# Swaps in a minibinder against a DUF3024 domain-containing protein

The target is a DUF3024 domain-containing protein from Flavobacteriaceae.

Target sequence: MQIDLVSKLTHDYLASRLAPNQKKEDQNIFFTYENQTLEIYSIMEGFDGTSVKFPNAKAKRIKSKGIWKVYCMGQSMKWELYKPHSEVKDINEFLKLIDKDKYTMFWS

Starting binder sequence: NNFEEFDYEGLTPEQYVLAKMIEETMKEINSLERIINVGENHLEEMIESGKSSEETIESAIKELRRMESELEDLEKKLEALEKKLKQ

Predicted complex (target, then binder):
């Protein structure tokens, strides 16, 4: 099994968000990396007790420009370009950007 | 949009406090808007599936309306704070 660099870096970042002494309330944060698109999402409890996806952040690779475009979740469950900093050069820059979350647009 | 950033240099202590309150209120609005957005989508799915009881649907609607009222209160707070800062 081969693990690409994007998935490895994202996995390591999400693991680092869990403190060693974190209580039993587990944060359920996951990602997918498909079709040059990294999506990070959380699982939360819905009104009926089912699991509901909370989309946190997205990065889309633009090969021709050598960049990634950054998206946050907008109204009506539509991804919107993250205007304060819409482009990053690599996934490490993306992960630092969403970790800072200056405007509380990625994490609740 | 909710991406405003203040230049804190040169503010009086009172203006600094107001600017901080404005920034925190904007963050609360951003967070609540996303929660409402996800909740609205989930309610729509619950109704379309037909698998939820009328009682469950009504409870979800009430909770969304409570959150929308909270959002309205935050927006009024933000407006009031912005007015005070500009005085």
């Amino acid at each position: 099994m081969q693990i690409d660099l994007v998935s490895k870096l994202t996995h390591d970042y999400l693991a680092s968000r869990l403190a060693p002494n974190q209580k039993k309330e587990d944060q359920n944060i996951f990602f997918t990396y498909e079709n040059q698109t990294l999506e990070i999402y959380s699982i939360m409890e819905g009104f009926d007790g089912t699991s509901v996806k909370f989309p946190n952040a997205k990065a889309k690779r633009i090969k021709s420009k050598g960049i990634w475009k950054v998206y946050c979740m907008g109204q009506s469950m539509k991804w919107e370009l993250y205007k304060p900093h819409s482009e990053v050069k690599d996934i490490n820059e993306f992960l630092k950007l969403i970790d800072k979350d200056k405007y509380t647009m990625f994490w609740s | 949009n909710n991406f405003e950033e203040f230049d804190y240099e040169g503010l009086t202590p009172e203006q600094y406090v107001l600017a901080k309150m404005i920034e925190e209120t904007m963050k609360e609005i951003n967070s609540l808007e996303r929660i409402i957005n996800v909740g609205e989508n989930h309610l729509e799915e619950m109704i379309e599936s037909g698998k939820s009881s009328e009682e469950t649907i009504e409870s979800a609607i009430k909770e969304l309306r409570r959150m929308e009222s909270e959002l309205e209160d935050l927006e009024k707070k933000l407006e009031a704070l912005e007015k005070k800062l500009k005085q």

Every structure and effect described here is a model's prediction, untested by experiment.

## 1. N2W+S52K

N2W+S52K is predicted to diminish binding sharply. In the starting design, these binder loop residues only graze the target, N2 at Y103 and S52 at D48. The variant cannot be placed reliably on the target, a loss that such faint contacts do not explain. The starting design remains the incumbent.

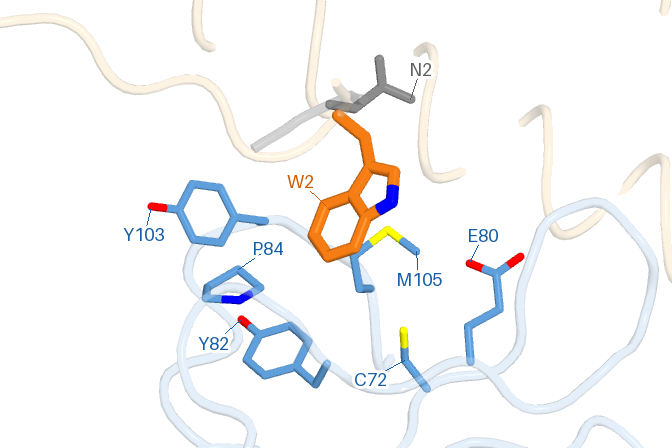
N2W with target Y82, P84, Y103 and M105, showing the old side chain in gray, the new one in orange and target residues in blue. Each close-up shows one of several predicted models, with close polar atoms joined by dashes; only those that persist from model to model count as bonds in the text.

## 2. R34Y

The single swap R34Y is predicted to diminish binding greatly. From binder helix 1, R34 hydrogen-bonds to the backbone of target T104 and W107 and rests against M105. With tyrosine, no dependable complex emerges. A rigid ring with one hydroxyl probably cannot replace arginine's long reach and multiple hydrogen-bond donors, and R34 stays.

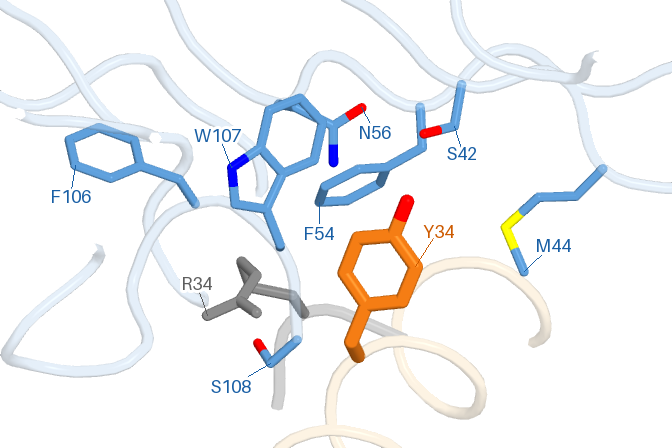
R34Y among target F54, F106, W107 and S108.

## 3. K27R+S31K

Together, K27R+S31K are predicted to boost binding. Both lie in binder helix 1. K27 meets target T104, whereas R27 also reaches Y103. Binder S31 only skims target T104 and S108, while K31 settles against S108. The longer side chains plausibly close gaps to the target's C-terminal loop, though neither swap is isolated. This variant becomes the incumbent.

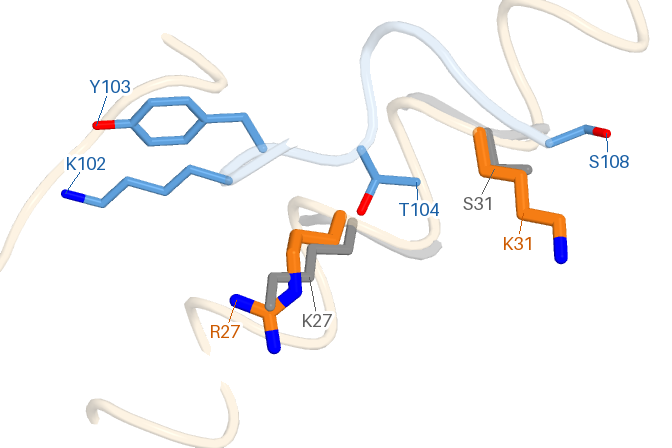
K27R+S31K beside target Y103, T104 and S108.

## 4. I35H

I35H is predicted to boost binding over the incumbent. On binder helix 1, I35 makes only marginal contact with target F54; H35 lies against both F54 and M44 on the target's strands. The flat imidazole ring may fit this aromatic and sulfur-containing surface better than a branched aliphatic chain does. H35 is carried forward.

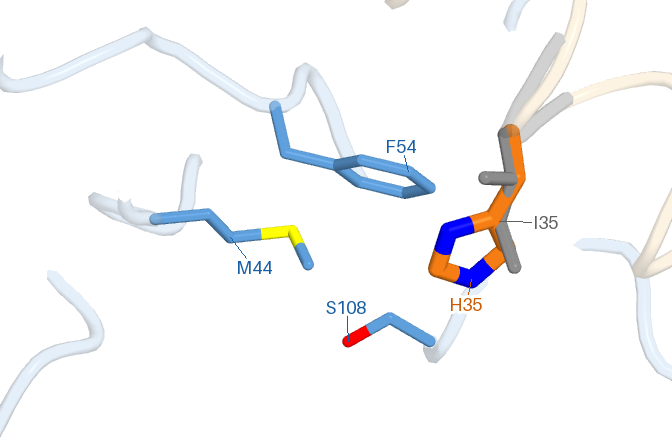
I35H with target M44, F54 and S108.

## 5. R34K+H42N

Combining R34K+H42N is predicted to diminish binding severely. In the incumbent, R34 hydrogen-bonds to the backbone of target T104, M105 and W107. Binder H42, further along helix 1, nestles against target G46, F47 and V52 and hydrogen-bonds to D48 and the F47 backbone.

The variant has no trustworthy bound arrangement and is dropped. Lysine keeps the charge but lacks arginine's broad guanidinium group, and asparagine is smaller than histidine; either could be responsible.

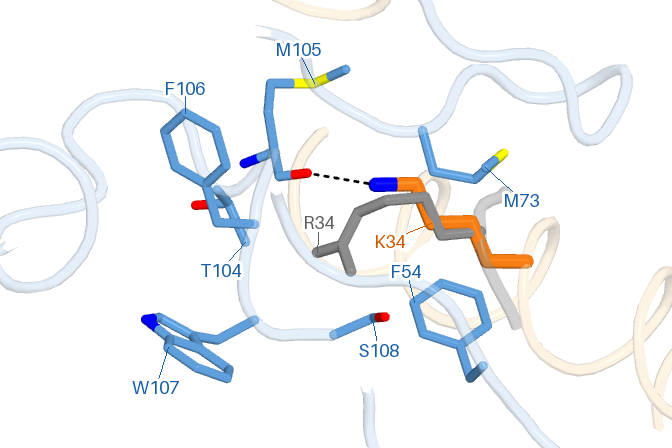
R34K near target T104, M105, F106 and W107.

## 6. N37G+H42E

N37G+H42E is predicted to leave binding about the same. In binder helix 1, glycine gives up N37's hydrogen bonds to the backbone of target G74, S76 and M77. Binder E42 keeps the packing with target G46, F47 and V52 and the bond to the F47 backbone, but brings a like charge near D48.

Elsewhere, binder R34 gains target M73 and binder I36 gains target Q75, while R34's bond to target M105 and binder M46's contact with target D48 disappear. Gains may offset losses, or the lost bonds may matter little. The incumbent stands.

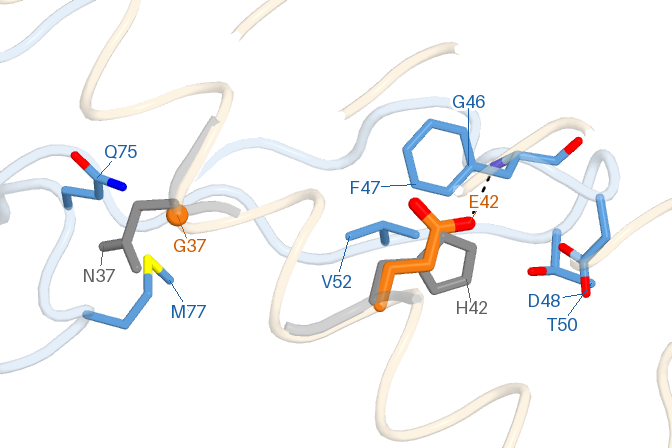
N37G+H42E with target F47, D48, V52, Q75 and M77.

## 7. F3I+A60S

The pair F3I+A60S is predicted to diminish binding steeply. F3, in the binder's N-terminal loop, sits among target Y82, P84, Y103 and M105, with a backbone hydrogen bond to Y103. A60, in binder helix 2, touches target F47. The variant finds no convincing placement and is set aside. Losing a ring from an aromatic cluster is a plausible cause, although a polar serine beside F47 could contribute.

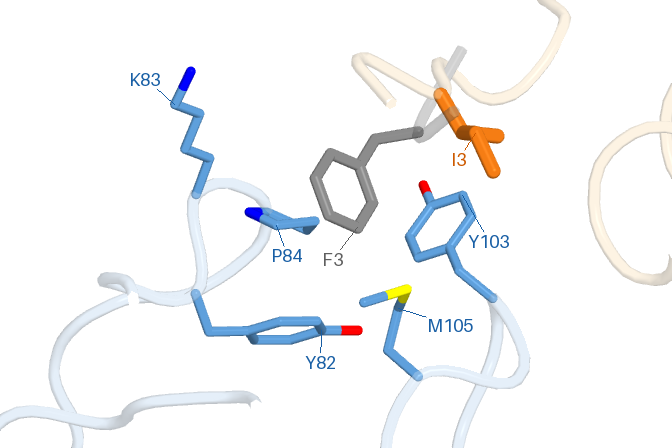
F3I, overlaid on the incumbent's pose, with target Y82, P84, Y103 and M105.

## 8. R27L+N41F

R27L+N41F is predicted to diminish binding. Both helix 1 positions keep their partners: binder L27 still meets target Y103 and T104, and binder F41 still meets target M77. However, binder F3 loses target Y82, and binder N37 loses its bond to the target G74 backbone. The more hydrophobic side chains may subtly disturb how the helix sits. Neither is kept.

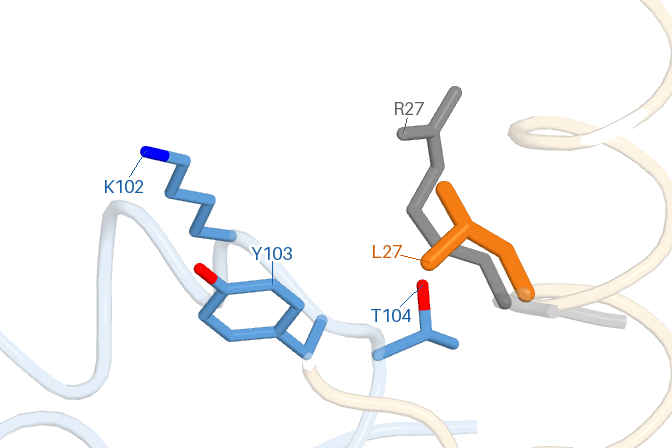
R27L next to target K102, Y103 and T104.

## 9. N2F+N30Y

Introducing N2F+N30Y is predicted to diminish binding by a wide margin. Binder N30, in helix 1, hydrogen-bonds to the target Y103 backbone and touches M105. Y30 keeps M105 but turns to target G74 and Q75, bonding to the Q75 backbone instead. Binder F2 engages target Y103 and M105, where N2 only brushes Y103.

Other contacts appear too, yet binder N1 loses target M105, R27 loses target T104, and K31 loses a bond to the target S108 backbone. The additions apparently cannot make up for a loosened hold on the target's C-terminal loop. The incumbent is retained.

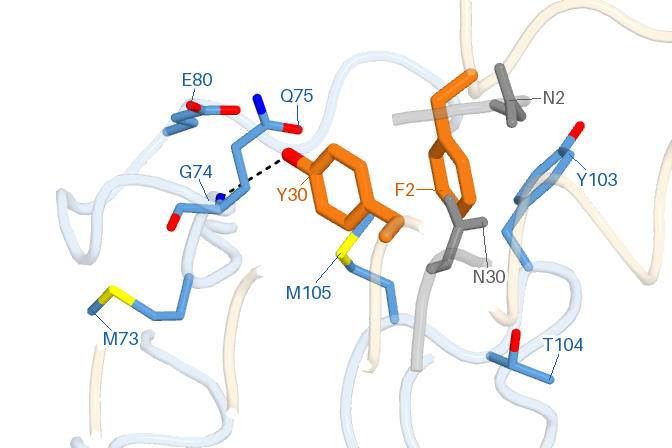
N2F+N30Y with target G74, Q75, Y103 and M105.

## 10. F3K

On its own, F3K is predicted to diminish binding drastically. The binder loses the ring that lies among target Y82, P84, Y103 and M105, and the model no longer settles on a bound position. A flexible, charged lysine is probably a poor match for this largely hydrophobic patch. F3 stays.

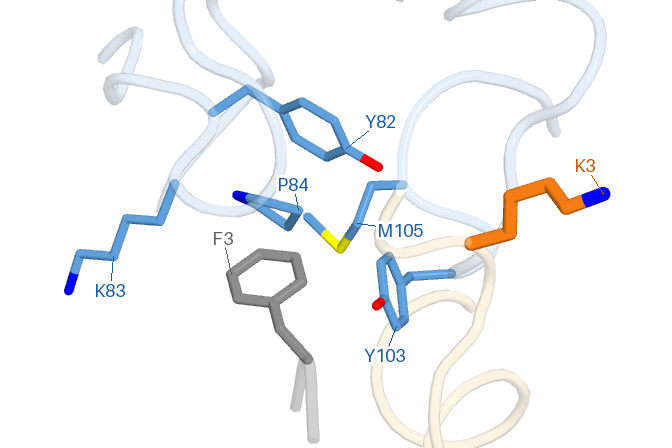
F3K, superimposed on the incumbent's pose, with target Y82, K83, P84, Y103 and M105.

## 11. E4G+V38I

The E4G+V38I swaps are predicted to diminish binding. Binder loop position 4 hardly reaches target Y103 either way, and I38 in helix 1 meets target F54 and M77 just as V38 does. Binder F3, though, loses target Y82, and binder H35 loses target M44. Glycine may loosen the loop, or the larger isoleucine may nudge the helix. The incumbent is unchanged.

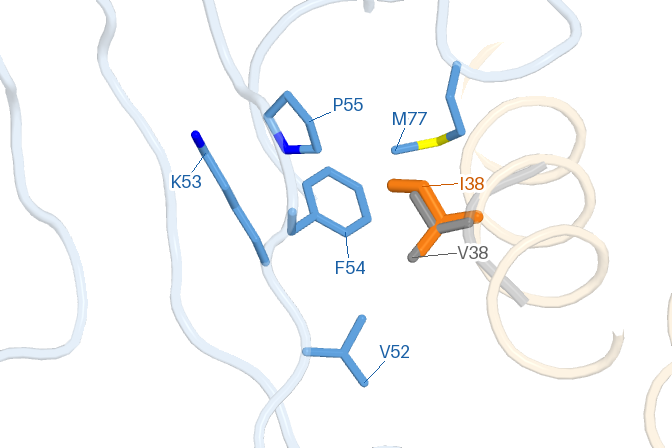
V38I beside target V52, F54 and M77.

## 12. N30E

N30E alone is predicted to diminish binding heavily. Binder N30 hydrogen-bonds to the target Y103 backbone and leans on M105; the glutamate variant yields no credible complex and is discarded. Glutamate is longer, negatively charged and lacks the amide's hydrogen-bond donor, which suggests that this site prefers a compact, neutral donor.

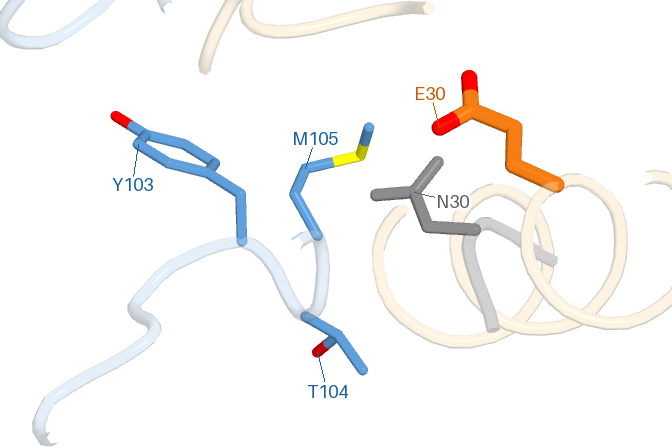
N30E with target Y103, T104 and M105.

## 13. K31A+L64R

Pairing K31A+L64R is predicted to diminish binding. In the incumbent, K31 touches target T104 and S108 and hydrogen-bonds to the S108 backbone; alanine scarcely reaches S108. In binder helix 2, R64 retains leucine's contact with target F47.

The binder shifts, and its F3 trades target Y82 and P84 for T104. Losing lysine's reach or placing a charge beside F47 could drive the movement. Neither swap is adopted.

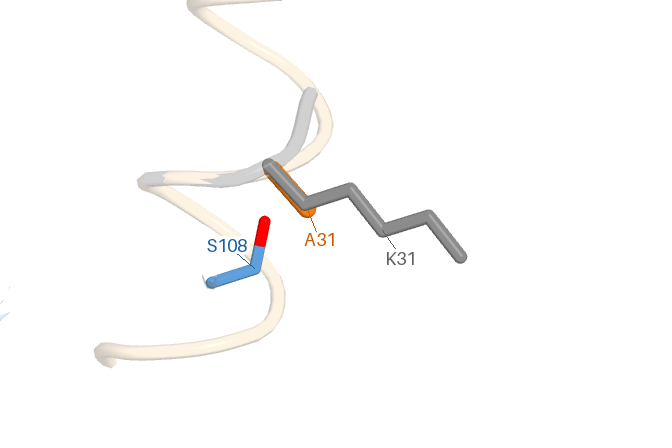
K31A near target S108, with the old binder overlaid on the new pose.

## 14. E4I+M26V

E4I+M26V is predicted to boost binding. Binder loop position 4 still only grazes target Y103, and position 26 in helix 1 has no consistent target contact before or after. Binder N1 even loses target M105, so the contacts do not explain the gain. An effect on the binder's own conformation is possible. Both swaps enter the incumbent.

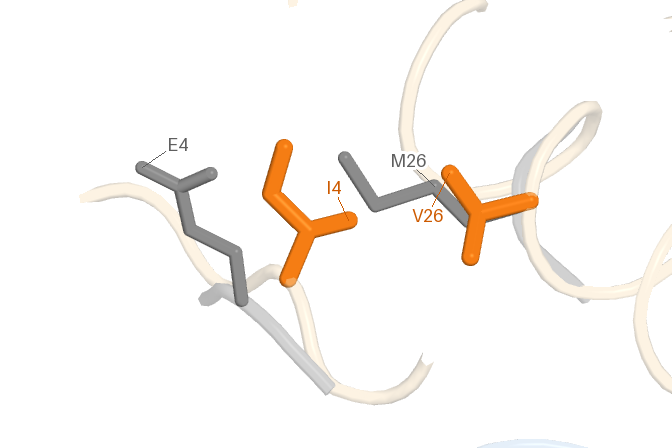
E4I+M26V, with no target residue near enough to be drawn.

## 15. F3Y+R34L

Taken together, F3Y+R34L are predicted to diminish binding greatly. Binder Y3 keeps target P84, Y103 and M105 but loses Y82. Binder L34 lies against target F54 and M73, giving up arginine's bonds to the T104, M105 and W107 backbone. Despite some new contacts elsewhere, binder N30 also loses target Y103 and M105, and binder N37 its bond to target G74. Loss of this polar network is a likely cause, though Y3 may share responsibility. The incumbent holds.

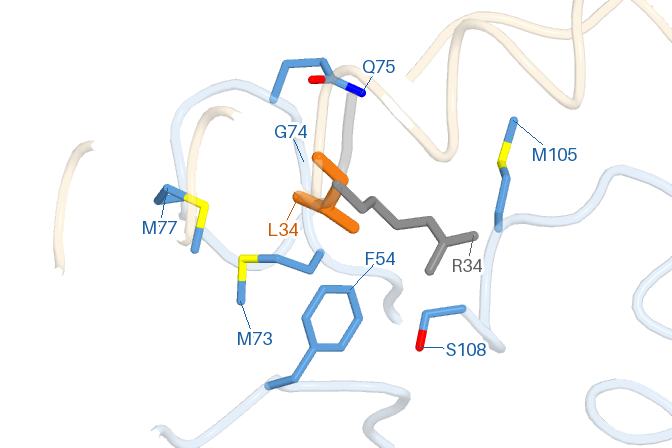
R34L among target F54, M73, M77 and M105.

## 16. N30M+V38P

N30M+V38P is predicted to diminish binding sharply. Methionine cannot reproduce binder N30's hydrogen bond to the target Y103 backbone. Proline replaces the binder valine that meets target F54 and M77, and may distort helix 1. With no reliable complex modelled and both swaps present, their effects cannot be separated. Neither is carried forward.

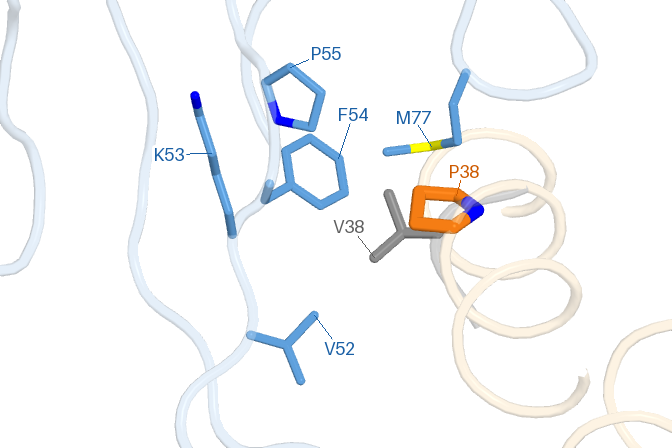
V38P, laid over the incumbent's pose, with target V52, F54 and M77.

## The final design

The best design is variant 14, which carries E4I+M26V+K27R+S31K+I35H. These swaps are predicted to boost binding greatly over the start, and the interface is modelled with confidence.

Final binder sequence: NNFIEFDYEGLTPEQYVLAKMIEETVREINKLERHINVGENHLEEMIESGKSSEETIESAIKELRRMESELEDLEKKLEALEKKLKQ

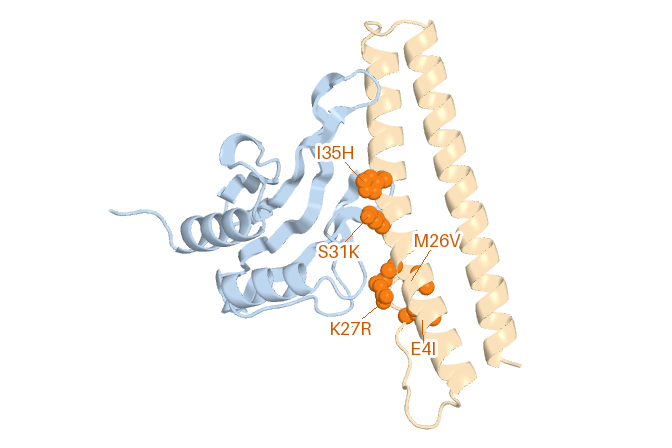
The final complex, with the target in pale blue, the binder in pale orange and side chains that differ from the start as orange spheres.

## What this target wants from a binder

The predictions favor a firm hold on the target's C-terminal loop, with the clearest evidence from single swaps at binder positions 3, 30 and 34. They prefer phenylalanine at 3 for target Y82, P84, Y103 and M105, asparagine at 30 for the target Y103 backbone, and arginine at 34 for the backbone of target T104, M105 and W107. Long basic side chains, binder R27 and K31, are favored as a pair along the same loop.

On the target's strands, the predictions favor binder H35 against M44 and F54, and retain compact binder V38 against F54 and M77. Binder H42, M46, A60, E63 and L64 surround target F47, although their individual importance is unresolved. Binder positions 37 and 42 tolerate glycine and glutamate together, while I4 and V26 are favored jointly for reasons the contacts leave open.

The predictions argue against lysine at binder position 3, glutamate at 30 and tyrosine at 34, and every paired swap involving those positions also fares much worse. Proline within helix 1 and a short side chain at 31 are suspect, though each appears only alongside another swap in the unfavorable variants. Extra hydrophobic contact is not favored when it comes at the expense of hydrogen bonds to the target's C-terminal backbone.